The target is a cupin domain-containing protein from Pseudomonadota.

Target sequence: MKTQHLLSLAILALAVFPGHALETALTEPEHAGLPHAFNAGWNGKQTCEVLFEDENTRVGRCIFPPGVGHEKHYHNPHFGYVLEGGTLSITDHSGKREVTTRAGGTWSTSTVTIHEAVNTGQTTTSYLIVELRTPQKNP

Starting minibinder sequence: MSKTIKDDRSDNFFFRYEIEEKTIKIRIYKVTPDFDKDDPNEPYLVEVIIDKEKRLAYIKSIFDGKTTRAIFDLSK

Folding the sequences together gives this model.
């Protein structure tokens, strides 16, 4: 299937351009009505565990056995670290893509993210997420 | 011995990631009118250090002048 090769360029969802899109403020909460990532689950079961939380920061560990996913949810700005690699099918506003991760891999985003994901591989995948819990109104 | 520095920005936040062979250091800053990314003493909201060899994550979070620290075993 040749058409799927064009989606490979989206793999560079990793730290792209510093500063190019930062001037756009979020005018409306696009995530209104969606669960936060650590509260969303899969078929009635939680898939993430909150390990640390204070007024500023939330750290969670998410674990997905084969065929288990993460129903549509949002993340605040965050950093991720892959504990156990695998293959995820990720769906967001741009469509569906497949991402392969490796233990020790990293990713980050400085914006609110909305997506869902499913482990389409044959092994459990898991990752650590370090997140700003809420934007501060008065720093 | 290679070191990769990645910066990422939004209107309100600046992320700096220092990725090395054995460690990863992440800092998240609030972008204020006084923010200076080149000041080694610039206040940050969160610092996470991942020690890949020991499989530990050290978290330092600073909120309203109070510092909270935690350590996680990434092998679990």
């Amino acid at each position: 299937m040749k058409t799927q090769h064009l989606l490979s360029l989206a793999i560079l969802a990793l730290a792209v351009f510093p500063g190019h899109a930062l001037e756009t403020a979020l005018t409306e909460p696009e995530h209104a009505g969606l669960p936060h990532a650590f509260n969303a689950g899969w078929n009635g079961k939680q898939t993430c565990e909150v390990l640390f939380e204070d007024e500023n920061t939330r750290v969670g560990r998410c674990i997905f056995p084969p065929g288990v996913g993460h129903e549509k949810h949002y993340h605040n700005p965050h950093f991720g670290y892959v504990l156990e690699g695998g293959t995820l099918s990720i769906t967001d506003h741009s469509g569906k893509r497949e991402v392969t991760t490796r233990a020790g891999g990293t990713w980050s985003t400085s914006t609110v993210t909305i997506h869902e994901a499913v482990n389409t591989g044959q092994t459990t995948t898991s990752y650590l997420i370090v997140e700003l819990r809420t934007p501060q109104k008065n720093p | 011995m290679s070191k990769t520095i990645k910066d990422d920005r939004s209107d309100n936040f600046f992320f700096r990631y220092e990725i090395e062979e054995k460690t990863i250091k992440i800092r998240i800053y609030k972008v204020t009118p006084d923010f200076d990314k080149d000041d080694p003493n610039e206040p940050y909201l969160v610092e996470v250090i991942i020690d890949k060899e020991k499989r530990l994550a050290y978290i330092k979070s600073i909120f309203d002048g109070k510092t909270t620290r935690a350590i996680f075993d990434l092998s679990k």

All structures and binding outcomes described here were computed, and none was measured.

## Variant 1: L45Y+L74Y

L45Y+L74Y scored about level with the starting sequence, which remained the working design. On binder strand 4, Tyr45 still touched target Asn56 but lost the backbone hydrogen bond that leucine had made to it. Tyr74, in a binder loop, stayed against target Tyr81 and traded Leu128 for Leu83. The larger rings seem to have rearranged contacts without net benefit.

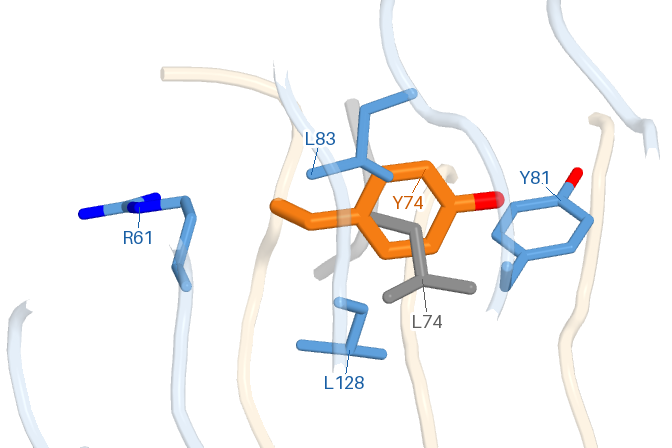
L74Y is shown with the old side chain in gray, the new one in orange, and target Arg61, Tyr81, Leu83 and Leu128 in blue. Only one of the repeated predictions is pictured each time, with dashes for its possible hydrogen bonds; the text counts only contacts that most of the models share.

## Variant 2: F72Y

F72Y brought a large predicted loss and was dropped. Phe72, on binder strand 6, had rested against target Leu51 and Phe52. With tyrosine, the binder could not be placed reliably, so there were no new contacts to read. Plausibly, this nonpolar patch had neither room nor a partner for the added hydroxyl.

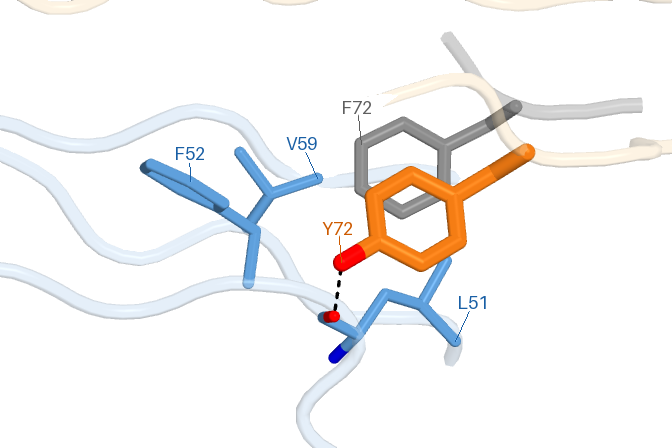
F72Y is shown beside target Leu51, Phe52 and Val59.

## Variant 3: F72I

F72I scored far above the starting sequence and became the working design. Binder Ile72 kept the contact with target Leu51 and met Val59 in place of Phe52. Elsewhere, binder Phe13 reached target Pro77 and binder Phe15 reached target Ser108. A compact, branched side chain probably suited the patch better than a ring, letting the sheet settle differently.

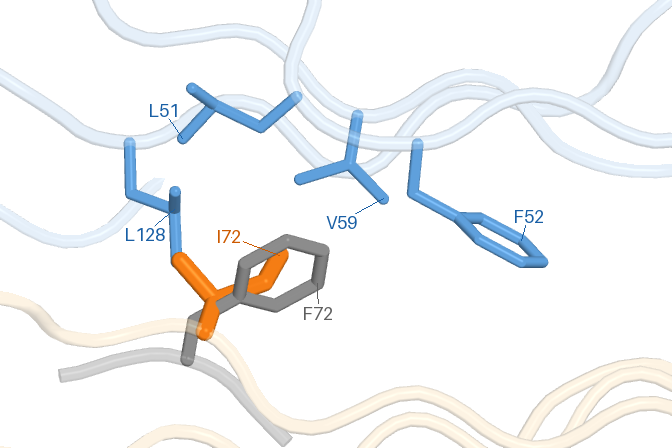
F72I is shown among target Leu51, Phe52, Val59 and Leu128.

## Variant 4: L45S

L45S left predicted affinity essentially unchanged and was not kept. Binder Ser45 retained the backbone hydrogen bond to target Asn56 and added one through its side chain, but gave up leucine's contact with target Leu132. The polar gain may have offset the nonpolar loss.

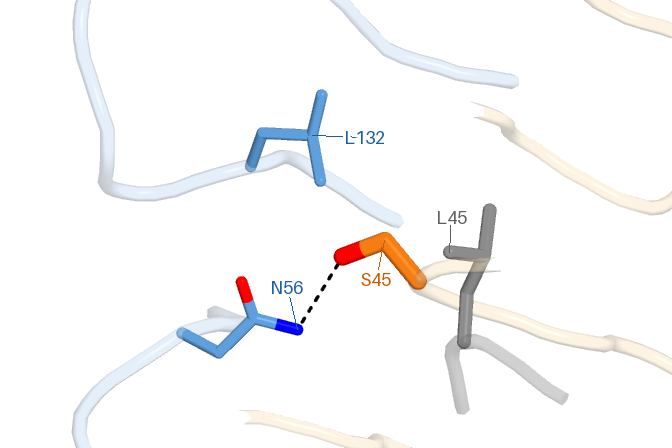
L45S is shown with target Asn56 and Leu132.

## Variant 5: K76E

K76E was predicted neither to boost nor to diminish binding, so lysine stayed. At the binder's C terminus, both lysine and glutamate only grazed target Arg61. An acid near an arginine might look attractive, but this residue was probably too peripheral for its charge to matter.

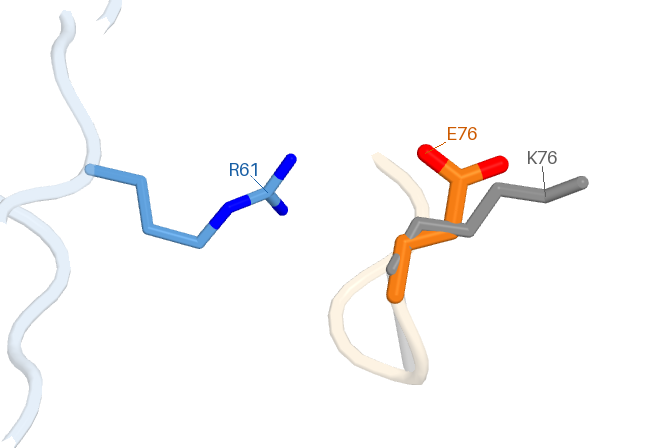
K76E is shown near target Arg61.

## Variant 6: F13Y+I26A

F13Y+I26A gave a predicted gain, and both mutations joined the working design. On binder strand 2, Tyr13 lay against target Pro77 and Leu132 as phenylalanine had. On strand 3, Ala26 preserved isoleucine's contact with target Phe79. The differences were nearby: binder Asp8 gained a hydrogen bond to target Ser110, while binder Tyr17 picked up target Trp107 and lost a hydrogen bond to Ser108. Less bulk against Phe79 may have eased the fit, but neither mutation was tested alone.

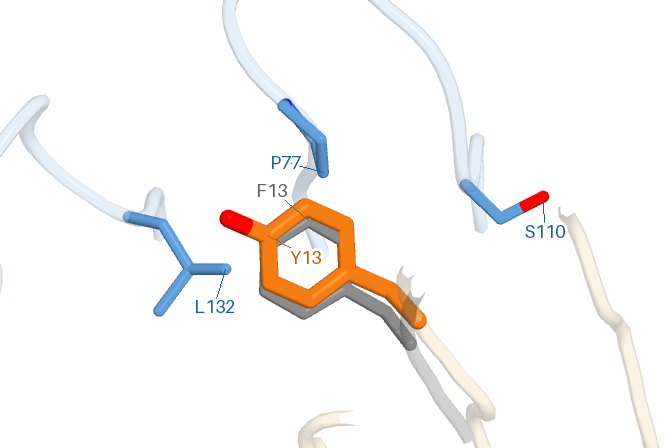
F13Y is shown with target Pro77, Ser110 and Leu132.

## Variant 7: I62N

With I62N, the binder scored about the same, and the mutation was set aside. Both isoleucine and asparagine at this strand 5 position hydrogen-bonded to target Asn56 through the backbone, which likely explains why the side chain mattered so little.

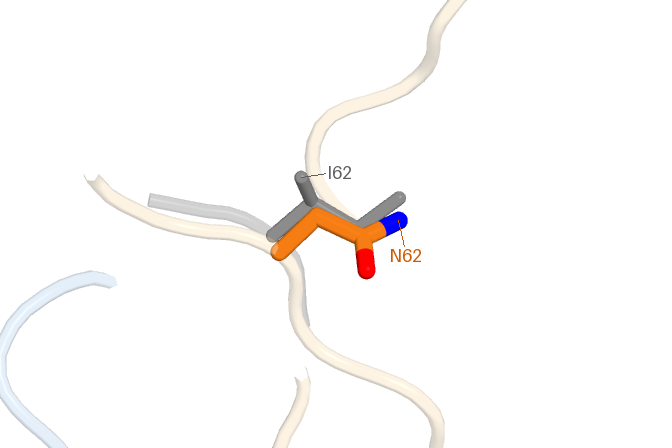
I62N is shown with no target residue close enough to draw.

## Variant 8: K76R

K76R made no appreciable difference to predicted binding and was not carried forward. Binder Arg76 formed a backbone hydrogen bond to target Arg61, which lysine had only brushed. As with glutamate, the terminal side chain appeared to contribute little.

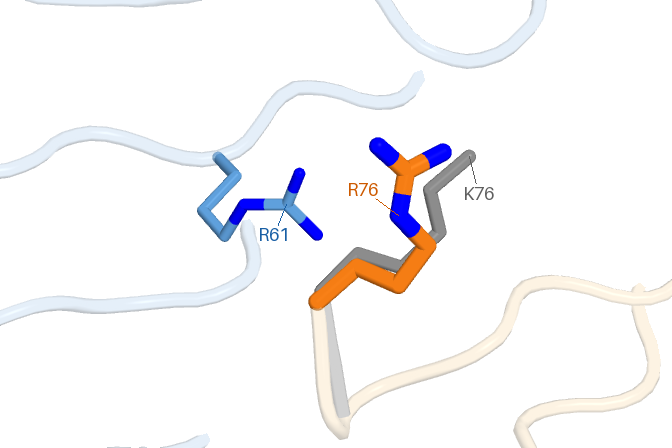
K76R is shown beside target Arg61.

## Variant 9: I72F

The reversion I72F scored far below the working design, so Ile72 stayed. The binder's restored ring touched target Leu51 and Phe52 and gave up Val59, while binder Ile59 lost its own contact with target Phe52. This repeated the comparison of variant 3 in a new background, strengthening the inference that an aromatic ring fits poorly here.

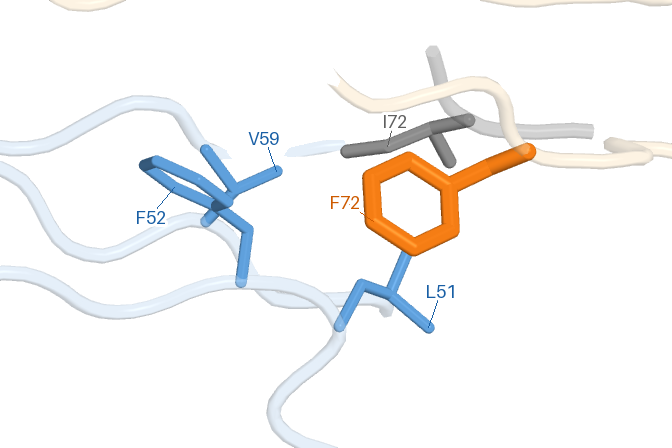
I72F is shown against target Leu51, Phe52 and Val59.

## Variant 10: S10R

Predicted affinity was lower with S10R, which was rejected. Ser10, in a binder loop, had hydrogen-bonded to the backbone of target Ser110. Arginine touched target Ser110 and Thr111 but lacked that bond. Hydrogen bonds from binder Asp8 to target Ser110 and from binder Tyr17 to the target Ser108 backbone also disappeared, suggesting that the small serine supported a local polar network.

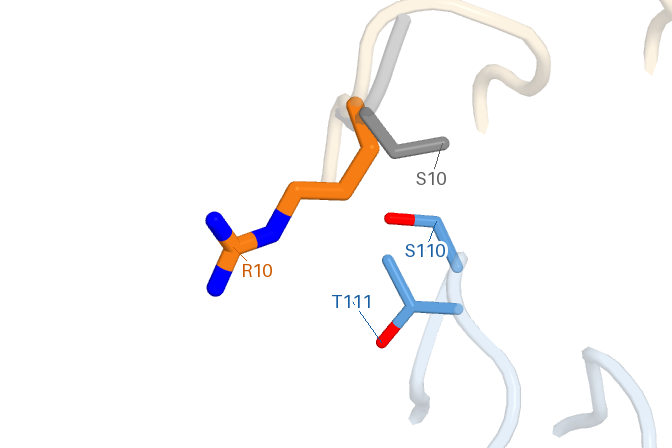
S10R is shown next to target Ser110 and Thr111.

## Variant 11: A26K+L74S

By the model, A26K+L74S was far less likely to bind, and neither mutation was kept. Binder Ala26 had faced target Phe79, and binder Leu74 had nestled among target Tyr81, Leu83 and Leu128. The variant gave no trustworthy arrangement of the complex. Burying a charge or removing a hydrophobic anchor could each be responsible, and the pair cannot separate them.

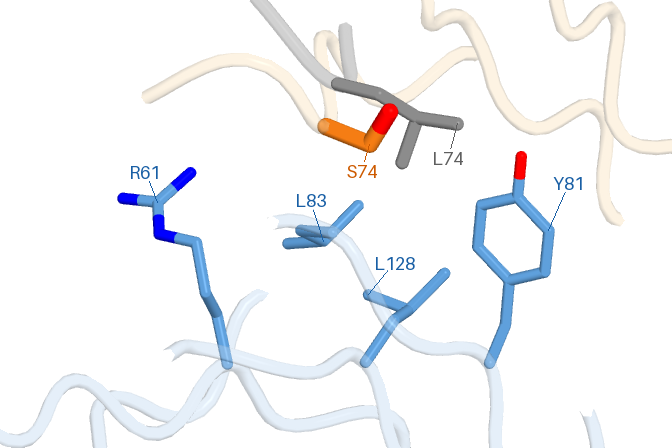
L74S is shown with target Arg61, Tyr81, Leu83 and Leu128.

## Variant 12: V48F

V48F scored on a par with the working design, and valine was retained. On binder strand 4, Phe48 met the same target residues, Phe79 and Val130. Binder Tyr17 shifted a hydrogen bond from the backbone of target Ser108 to that of Gly80. The site apparently accommodated a larger hydrophobe without rewarding it.

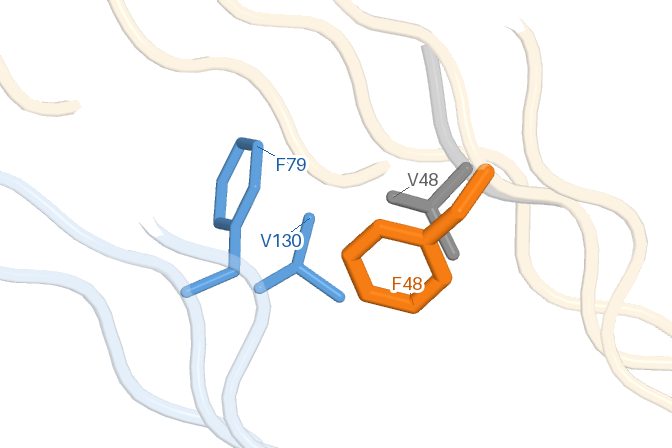
V48F is shown against target Phe79 and Val130.

## Variant 13: A70I

A70I produced neither a predicted gain nor a loss and was left behind. Alanine and isoleucine both contacted target Phe52 from binder strand 6. Binder Ile24 gained target Thr106, while binder Tyr17 let go of target Trp107. Alanine seems to have been sufficient here.

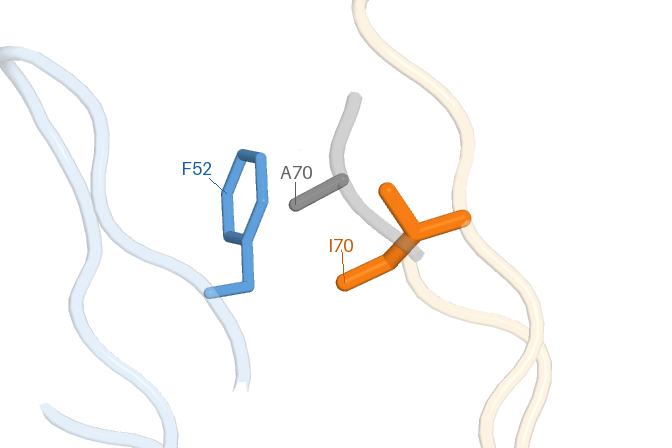
A70I is shown beside target Phe52.

## Variant 14: I28L

Predicted affinity held steady with I28L, so Ile28 remained. Either isomer leaned on target Leu132 from binder strand 3, suggesting that this contact was insensitive to where the side chain branched.

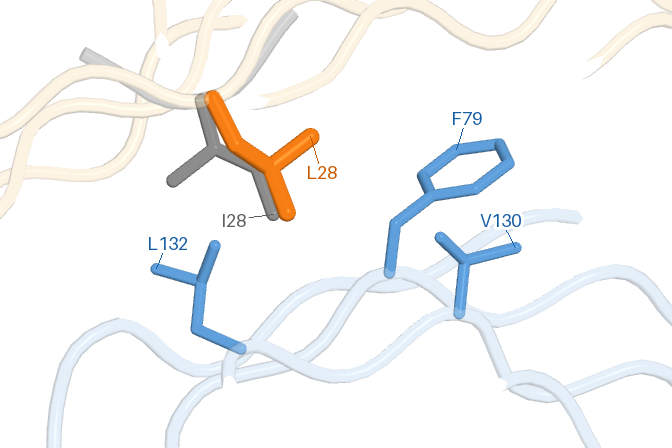
I28L is shown with target Phe79, Val130 and Leu132.

## Variant 15: F15Y

F15Y was predicted to diminish binding sharply and was discarded. Phe15, on binder strand 2, had fitted among target Pro77, His78, Ser108, Thr109 and Ser110, of which tyrosine kept only Ser110. Binder Asp8 also lost its hydrogen bond to target Ser110, and binder Tyr17 its bond to the target Ser108 backbone. The niche was probably too snug for an extra hydroxyl.

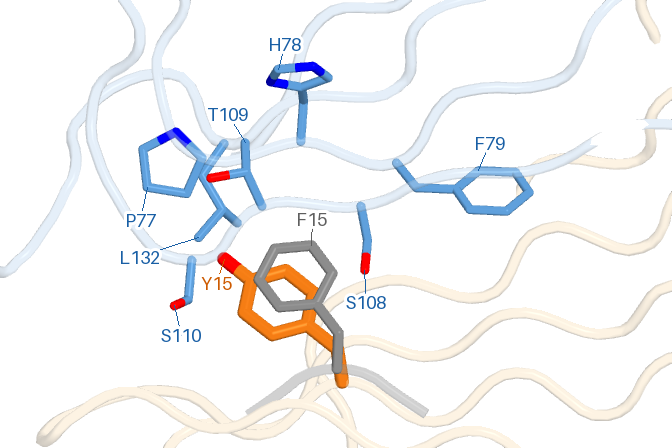
F15Y is shown among target Pro77, His78, Phe79, Ser108, Thr109 and Ser110.

## Variant 16: Y17T

Y17T scored above the working design and was carried forward. Tyr17, on binder strand 2, had spanned target Phe79, Thr106, Trp107 and Ser108, hydrogen-bonding to the backbone of Trp107 and Ser108. Threonine touched only Phe79. Binder Ile24 now reached target Thr106, but binder Leu45 lost its hold on target Asn56 and Leu132. The contacts do not readily explain the predicted gain, though a smaller, strand-favoring residue may have relieved crowding.

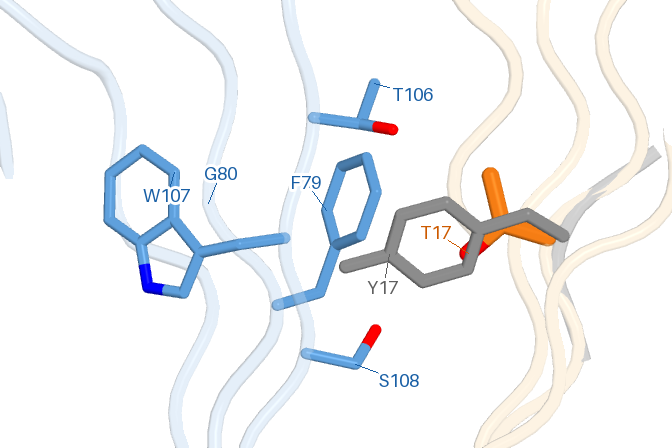
Y17T is shown with target Phe79, Gly80, Thr106, Trp107 and Ser108.

## Variant 17: R9I

R9I left the binder about as likely to bind, by the model, and was not adopted. Arginine and isoleucine alike merely skimmed target Ser110 from binder strand 1, consistent with a position at the margin of the interface.

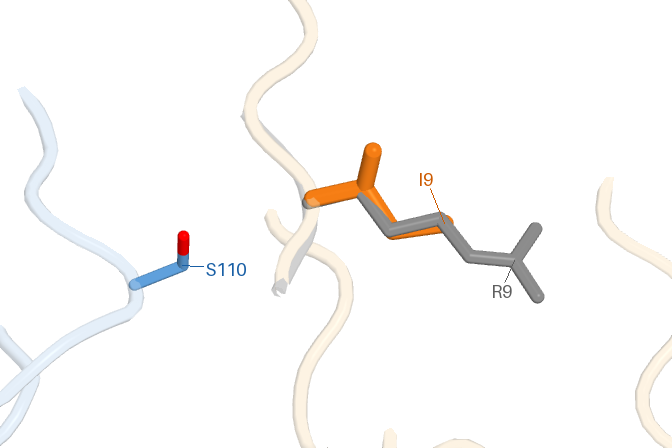
R9I is shown near target Ser110.

## Variant 18: F15H+A26Y

F15H+A26Y gave a predicted loss, leaving the working design unchanged. Binder His15 kept much of phenylalanine's niche but lost target His78 and Phe79. Binder Tyr26 contacted target Phe79 as alanine had, while binder Thr17 no longer reached it. Histidine may have underfilled its site, or tyrosine may have crowded its neighbors, and the pairing leaves that open.

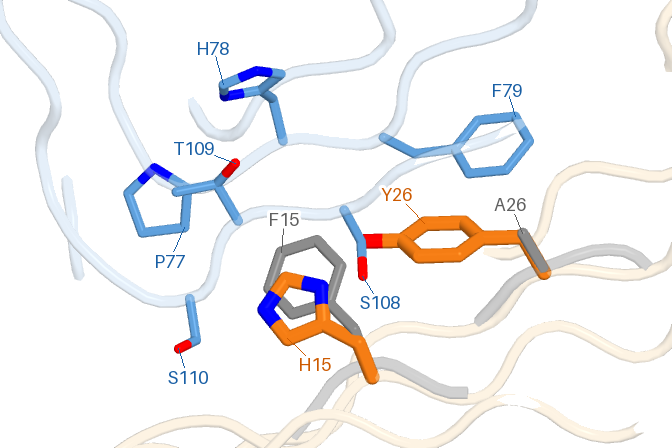
F15H+A26Y is shown with target Pro77, His78, Phe79, Ser108, Thr109 and Ser110.

## Variant 19: A26E

With A26E, predicted affinity was far lower, and alanine stayed. Whereas binder Ala26 had sat against target Phe79, glutamate found no consistent partner, and the binder adopted a different placement. Burying a carboxylate against an aromatic ring was probably too costly. The lysine in variant 11 may have met a similar penalty for buried charge.

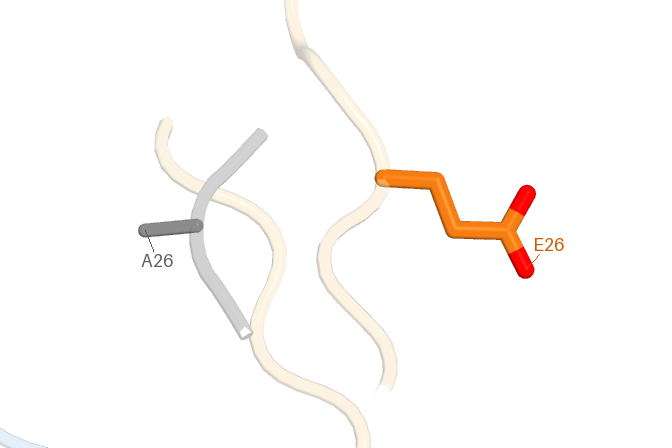
A26E is shown with the old binder laid onto the new pose and no target residue close enough to draw.

## The resulting design

The best design was variant 16, which carried F13Y+Y17T+I26A+F72I. It scored far above the start and had a confidently predicted interface.

Final sequence: MSKTIKDDRSDNYFFRTEIEEKTIKARIYKVTPDFDKDDPNEPYLVEVIIDKEKRLAYIKSIFDGKTTRAIIDLSK

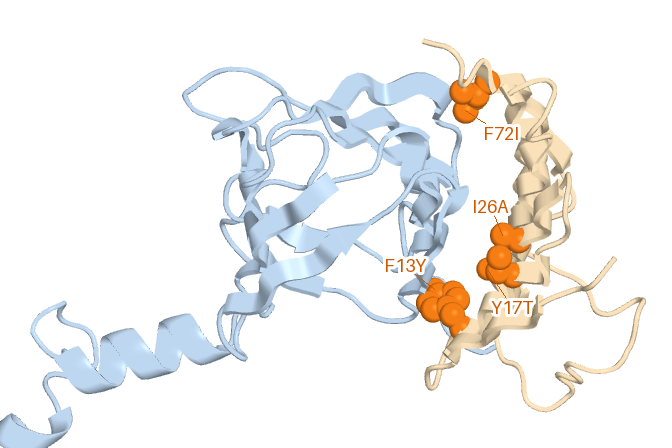
The whole complex is shown with the target in pale blue, the binder in pale orange, and the side chains changed by F13Y+Y17T+I26A+F72I as orange spheres.

## What this target wants from a binder

The predictions favor a sheet with a closely fitted, mostly nonpolar face. The clearest preferences are at binder positions 72 and 15. Position 72 favors isoleucine against target Leu51 and Val59, far above phenylalanine or tyrosine. Position 15 favors phenylalanine between the target's Pro77 to Phe79 and Ser108 to Ser110 segments, where even an added hydroxyl was costly.

Around target Phe79, the predictions favor small, uncharged binder residues: threonine at 17 and alanine at 26, although alanine's benefit was seen only together with Tyr13. At the polar edge, they favor serine over arginine at binder position 10, which joins Asp8 in hydrogen-bonding to target Ser110. Binder Leu74 covers target Tyr81, Leu83 and Leu128, and binder Ser61 hydrogen-bonds to target Asp54, Asn56 and Thr57, but no variant isolated either contribution.

Binder positions 9, 28, 45, 48, 62, 70 and 76 tolerated the substitutions tried, without predicted gain. The changes to avoid, by the model, are an aromatic ring at 72, tyrosine at 15, a charge at 26 and a long basic side chain at 10.